Side-chain recognition of a hemoglobin-like flavoprotein by a minibinder

A largely helical surface that mixes aromatic, aliphatic and charged side chains poses a problem of balance: a partner must displace water from the nonpolar groups while leaving the polar ones solvated or paired. The surface here belongs to a hemoglobin-like flavoprotein from Reichenbachiella, and its partner is a 92-residue helical minibinder.

Target sequence: MKELTSREIQVLKKSWKDMAPRLHEMTACFYNNLYSIDRALVPSFSDQLAMYKQADKALYSIGFLIASLENLLIANAGIRKIFSEYGATHKKIKLSDSSKVIKAFILAAKSTLRDEWSNETSICWYRLFTILLELLNNRMTYTRPEHLRI

Starting binder sequence: MSKREKKEEAYEIFGALAPVILDFIVDHSDEIPERGYKILGRISQFAMDGNKKKVIKAIKEFIKELKKIKLSKKKEELLDELEKYLEEQEKK

The predicted pose of the binder on its target:
Amino acid sequence: MKELTSREIQVLKKSWKDMAPRLHEMTACFYNNLYSIDRALVPSFSDQLAMYKQADKALYSIGFLIASLENLLIANAGIRKIFSEYGATHKKIKLSDSSKVIKAFILAAKSTLRDEWSNETSICWYRLFTILLELLNNRMTYTRPEHLRI
Amino acid sequence: MSKREKKEEAYEIFGALAPVILDFIVDHSDEIPERGYKILGRISQFAMDGNKKKVIKAIKEFIKELKKIKLSKKKEELLDELEKYLEEQEKK
């Protein structure tokens, strides 16, 4: 697994700054995209408020992820013991369903942000979510020799 | 302690716990109270501000929201370990 570069982090932070205020606008587009890709993944919402509450969860969660980008893998050693004791109980996230959700998200961001969204931006978001899924599914332990610790 | 050193401590604590917090979000997204989600924004902002004390306080508040969820014994023990870690960081 390769770490995100400084350039990729800057692209992600900039695009998130542009995207976050428009996340409710993106939500209908996202679910339309997801329906077109795999309708079985689209939840049944009781009303529009329920849909926007789900979008709010995404807002806070993705915002937290974006804020953690510089530190995501660096602090792994400080929490490695906790993860090793915890990781055996987590369910595996199905990669095929996740890639469909990621695609629907990226397409929605592209259609909403239009000229502010580049092919490079799409690649950066795809890499970010792929790295996150690998981290969560494998619970990979990064071990650095003590003399190389920062 | 210099401003740079305090900012580094806040980022260190944030980075140490961010993967665990993200893991709880993925596993329990439908169960986490709305207040818990709002606290995530505060944690992120305080970490970017370099405010160690506020980062610790906000993460402790988030753990309290997680404890409102019916969790496995392993996950309850994990939350207890996270609180212990945070208490140790407060003493530095």

Every structure and every effect on binding described here comes from computation, not from experiment. Each round makes one mutation in the template, the best design so far.

Round 1. Binder aspartate 27 is changed to glutamate; binding holds steady, per the model. On helix 1, Asp27 rests against target His90 and hydrogen-bonds to it. The longer glutamate keeps the contact without the bond, while binder Ala16 gains contact with target Ile79. These changes may offset each other, and the starting design remains the template.

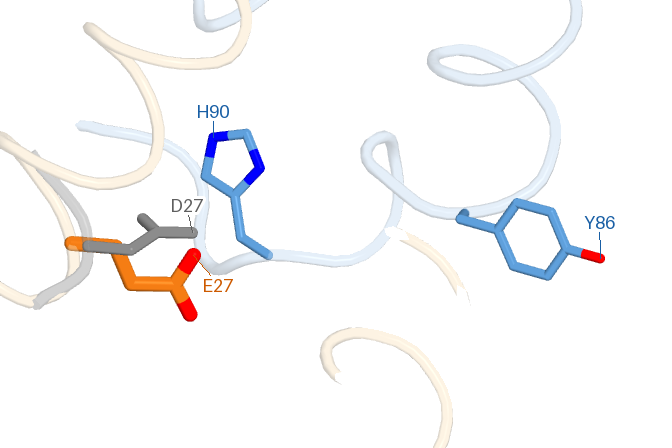
Aspartate 27 (gray) to glutamate (orange), with target Tyr86 and His90 (blue). Here and below, any dashes link polar atoms that lie close in one sampled model; the text follows the consensus of the predictions, so the two can differ.

Round 2. Per the model, lysine 75 to arginine, on binder helix 4, probably boosts affinity. The lysine lies against target Tyr86, whereas the arginine only grazes Tyr86, Thr89 and His90. Binder Asp23 loses its hydrogen bond to that tyrosine, but binder Glu77 and Glu81 settle against it, and binder Ala16 meets target Asn76. The benefit may therefore come indirectly, through repacking. Arg75 is carried forward.

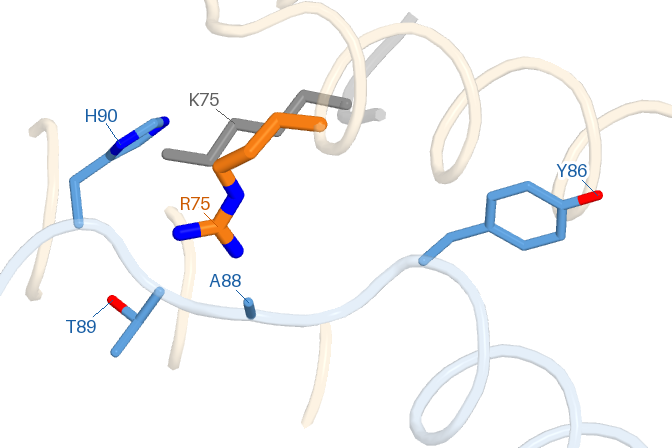
Lysine 75 to arginine, with target Tyr86, Thr89 and His90.

Round 3. In predicted binding, tyrosine 85 to serine makes the binder inferior to the template. The tyrosine reaches from helix 4 to target Ile79, while serine finds no lasting partner. Binder Lys74 gains target Tyr86, but binder Val26 parts from target Ile93. Reduced nonpolar contact is a plausible cause, and Tyr85 stays.

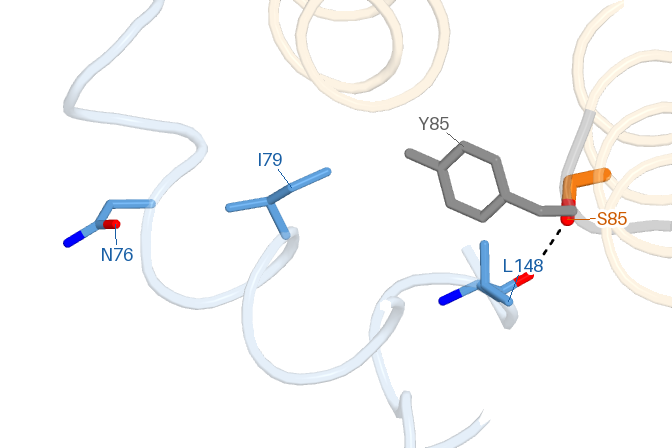
Tyrosine 85 to serine, with target Asn76, Ile79 and Leu148.

Round 4. In this model, phenylalanine 14 to aspartate appears to leave the binder worse at binding. The ring on helix 1 covers target Phe64, Ala67 and Ser68; the aspartate merely brushes target Asn71. The binder shifts, its residues 16 to 18 lose contacts, and its Glu12 makes new ones, including a salt bridge to target Lys13. These seem not to repay the loss of an aromatic group from a largely nonpolar patch, and Phe14 is retained.

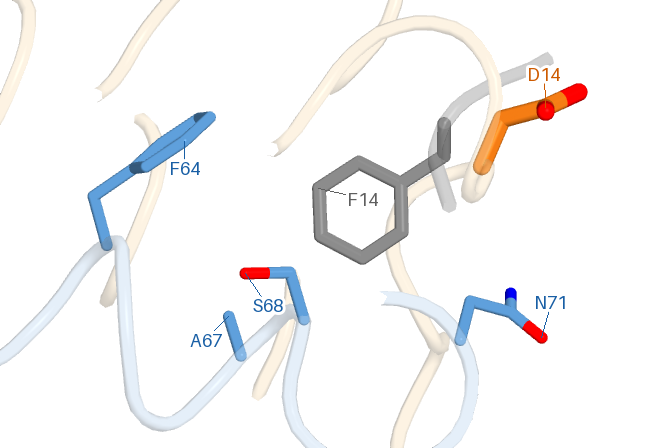
Phenylalanine 14 to aspartate, with target Phe64, Ala67, Ser68 and Asn71.

Round 5. The alanine 18 to valine mutation, on binder helix 1, is predicted to spare affinity. Valine keeps alanine's contact with target Phe64 and extends to Ser68. Binder Ala16 and Tyr85 also gain contacts, while binder Val26 loses target Leu136. There appears to be room for a branched side chain but no net reward, so the template is unchanged.

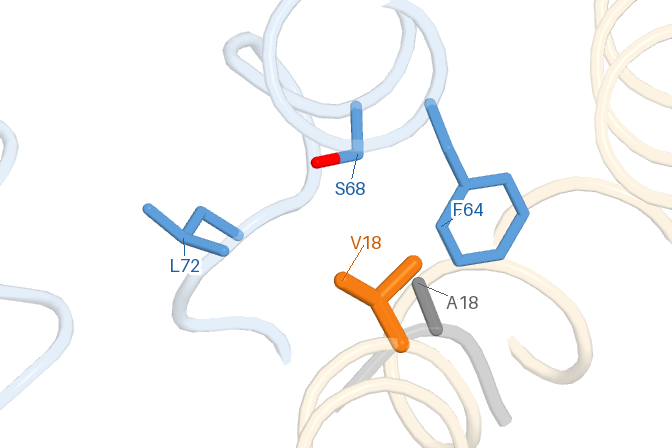
Alanine 18 to valine, with target Phe64, Ser68 and Leu72.

Round 6. Introduced into the template, aspartate 27 to alanine produces no net change in computed binding. In this template the aspartate only skims target Thr89, His90 and Lys91. Alanine sits against the histidine, which gains a hydrogen bond from binder Asp23. The carboxylate at position 27 seems dispensable, but the mutation is not adopted.

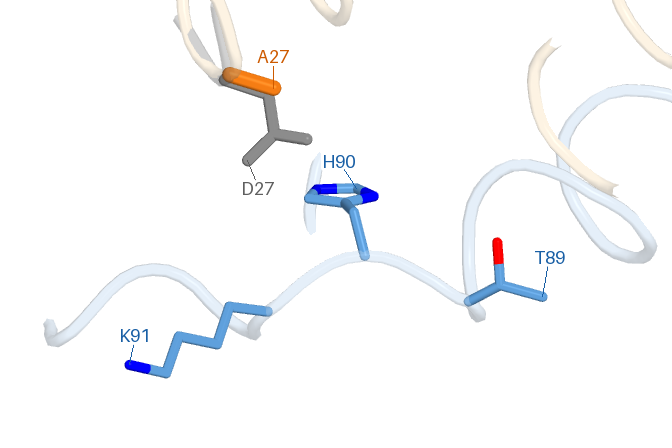
Aspartate 27 to alanine, with target Thr89, His90 and Lys91.

Round 7. Binder leucine 22 is changed to methionine; binding drops sharply, per the model. From helix 1, leucine fits among target Phe64, Leu65 and Leu132, of which methionine keeps only Phe64. Binder Val26 also loses target Ile93 and Leu136, and binder Ala16 loses target Asn76. Since both side chains are hydrophobic and similar in size, leucine's branched shape probably makes the difference. Leu22 stays.

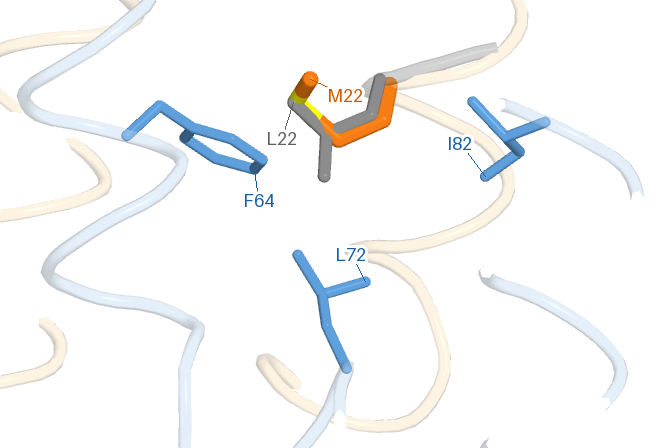
Leucine 22 to methionine, the old binder laid onto the new pose, with target Phe64, Leu72 and Ile82.

Round 8. Per the model, tyrosine 37 to phenylalanine, on binder helix 2, probably does not alter affinity. Either ring lies against target Lys57 and Tyr60, which suggests that the hydroxyl contributes little. The template keeps its tyrosine.

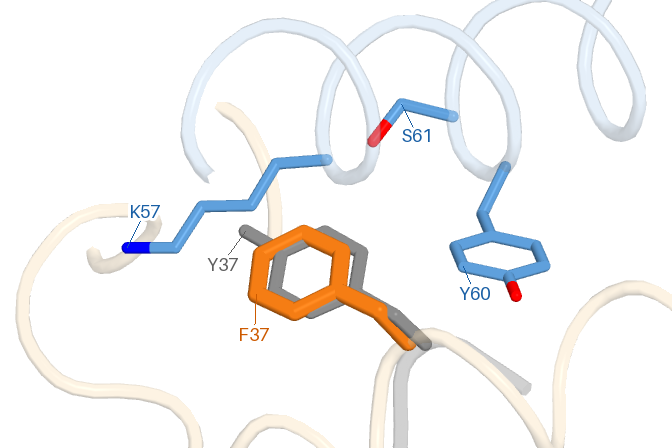
Tyrosine 37 to phenylalanine, with target Lys57, Tyr60 and Ser61.

Round 9. In modelled binding, glutamate 77 to glutamine puts the binder on par with the template. Acid and amide both lean from helix 4 onto target Tyr86, so this contact apparently needs no charge. Glu77 remains.

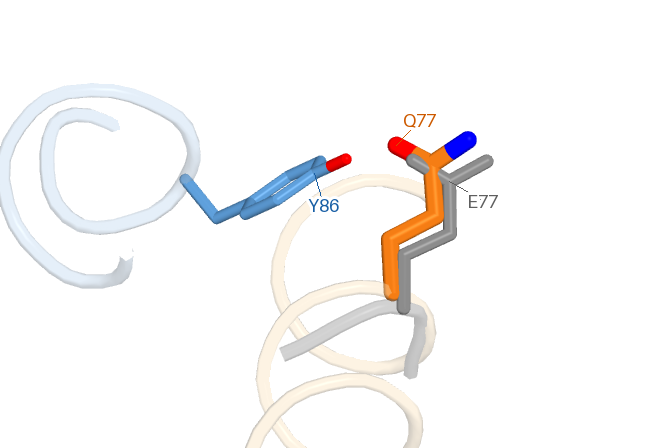
Glutamate 77 to glutamine, with target Tyr86.

Round 10. In this model, aspartate 27 to serine appears to leave the binder no better or worse at binding. Serine trades the aspartate's glancing contacts for a place against target His90, as alanine does. The position seems indifferent to charge and to modest changes in size, and the template stands.

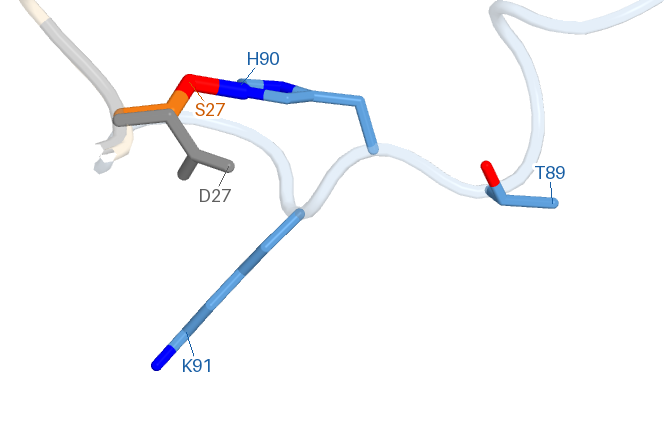
Aspartate 27 to serine, with target Thr89, His90 and Lys91.

Round 11. The leucine 40 to asparagine mutation, on binder helix 2, severely compromises predicted affinity. Leucine nestles against target Tyr60 and Phe64. The variant cannot be placed reliably on the target, so its contacts are unknown, but a polar amide would presumably be costly to bury against these rings. Leu40 is kept.

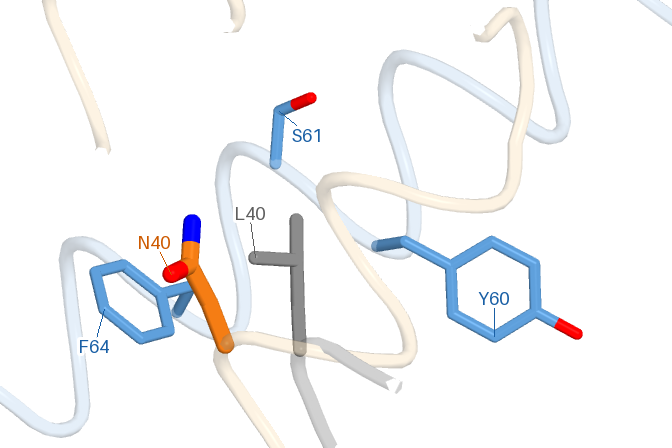
Leucine 40 to asparagine, the variant laid onto the template's pose, with target Tyr60, Ser61 and Phe64.

Round 12. Introduced into the template, aspartate 23 to glutamate produces a loss in computed binding. Both acids touch target Leu136 from helix 1, but binder Val26, a turn away, loses target Ile93. The extra methylene may disturb the neighbouring packing, although the contacts give little to go on. Asp23 stays.

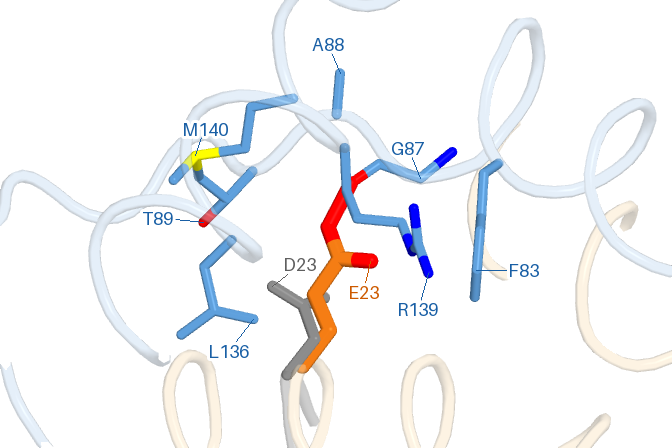
Aspartate 23 to glutamate, with target Phe83, Thr89, Leu136 and Arg139.

Round 13. Binder leucine 17 is changed to tyrosine; binding rises, per the model. Both side chains meet target Ile79 from helix 1. The new contacts belong to binder Tyr85, which hydrogen-bonds to target Asn76 and closes against Gly78 and Ile82. The larger ring at position 17 may help to seat helix 4 on this stretch of the target. Tyr17 joins Arg75 in the template.

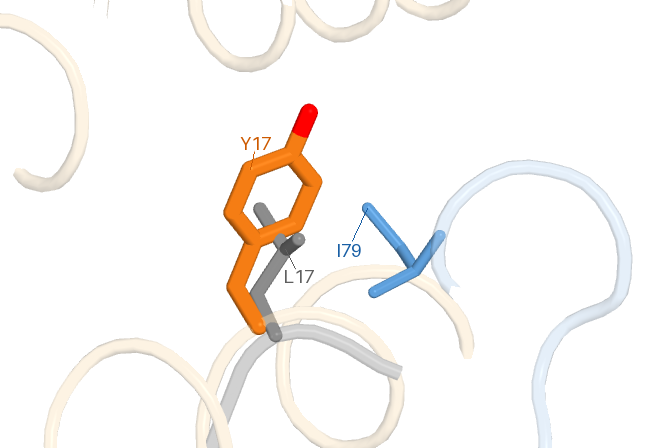
Leucine 17 to tyrosine, with target Ile79.

Round 14. Per the model, alanine 16 to leucine, on binder helix 1, probably lowers affinity. Leucine keeps alanine's contact with target Asn76 and adds Ile79, so the contacts alone do not explain the loss. Crowding is possible, since binder Tyr17 and Tyr85 already touch that isoleucine. Ala16 is retained.

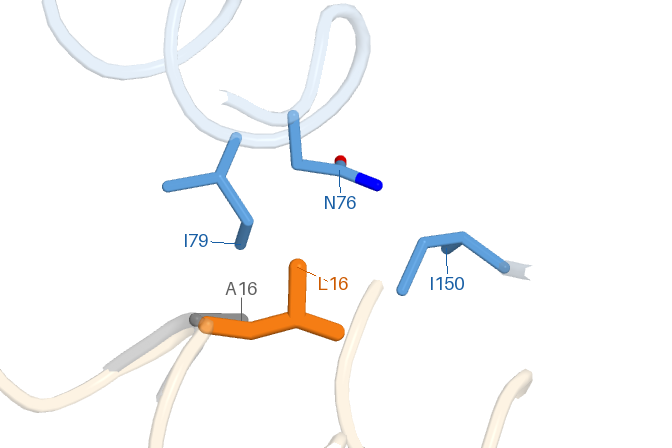
Alanine 16 to leucine, with target Asn76, Ile79 and Ile150.

Round 15. In predicted binding, glutamate 77 to serine leaves the binder level with the template. The much shorter serine still touches target Tyr86, suggesting that length matters here as little as charge. The template keeps Glu77.

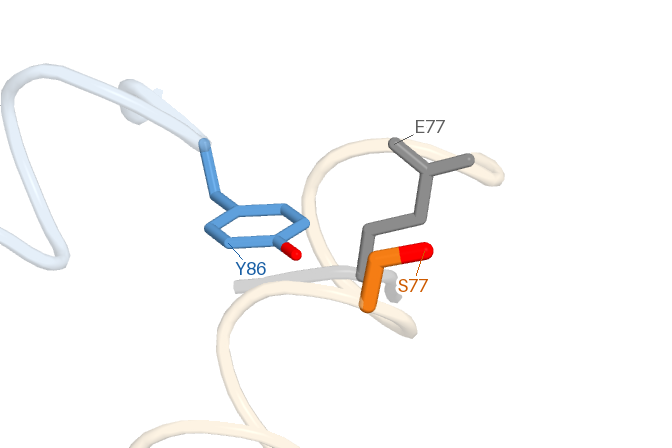
Glutamate 77 to serine, with target Tyr86.

Round 16. In this model, tyrosine 37 to aspartate appears to leave the binder far worse at binding. The ring that lies against target Lys57 and Tyr60 is gone, and no dependable bound arrangement emerges. An acid could in principle pair with the lysine, but this result and the tolerance of phenylalanine suggest that a broad nonpolar face matters more. Tyr37 stays.

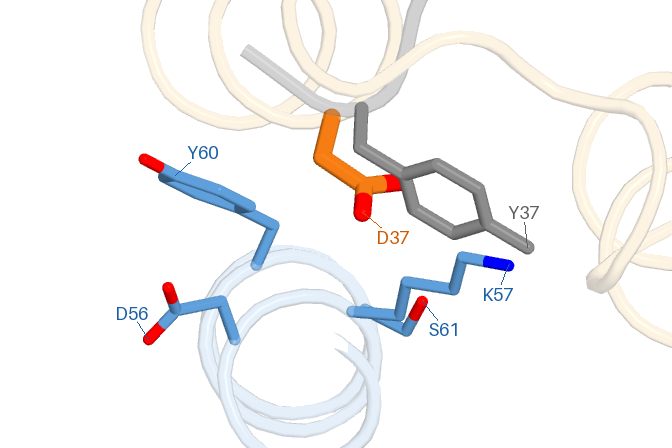
Tyrosine 37 to aspartate, the variant laid onto the template's pose, with target Asp56, Lys57, Tyr60 and Ser61.

The best design carries two mutations, lysine 75 to arginine and leucine 17 to tyrosine. It is predicted to bind far better than the starting design, and its interface is modelled with confidence.

Final binder sequence: MSKREKKEEAYEIFGAYAPVILDFIVDHSDEIPERGYKILGRISQFAMDGNKKKVIKAIKEFIKELKKIKLSKKREELLDELEKYLEEQEKK

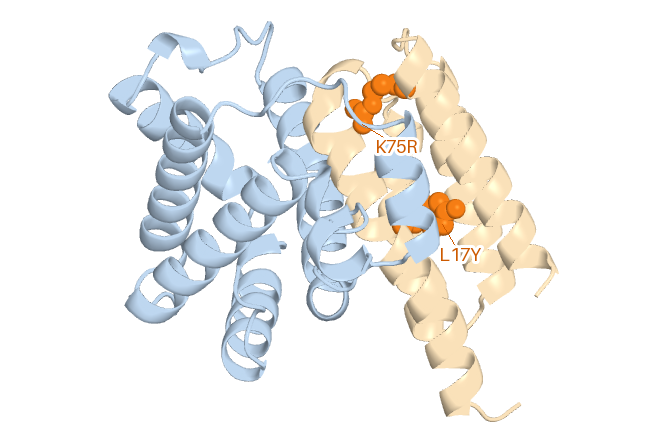
The whole final complex, target in pale blue and binder in pale orange, with the side chains of binder Tyr17 and Arg75 as orange spheres.

The predictions favor a closely fitted nonpolar surface around target Phe64 and Tyr60. The binder supplies it with an aromatic ring at position 14, leucines at 22 and 40, and tyrosine or phenylalanine at 37. Around target Ile79, they favor tyrosines at binder positions 17 and 85, with a small residue at 16. Aspartate is preferred to glutamate at binder position 23, and arginine to lysine at 75, even though that arginine ends up near the like charge of target Arg139. Binder positions 18, 27 and 77 accept every replacement tried, without predicted gain.

In the binder, the predictions argue against small polar or acidic substitutes at 14, 37, 40 and 85, and against leucine's bulk at 16. They also disfavor methionine at 22, where shape appears to matter as well as hydrophobicity.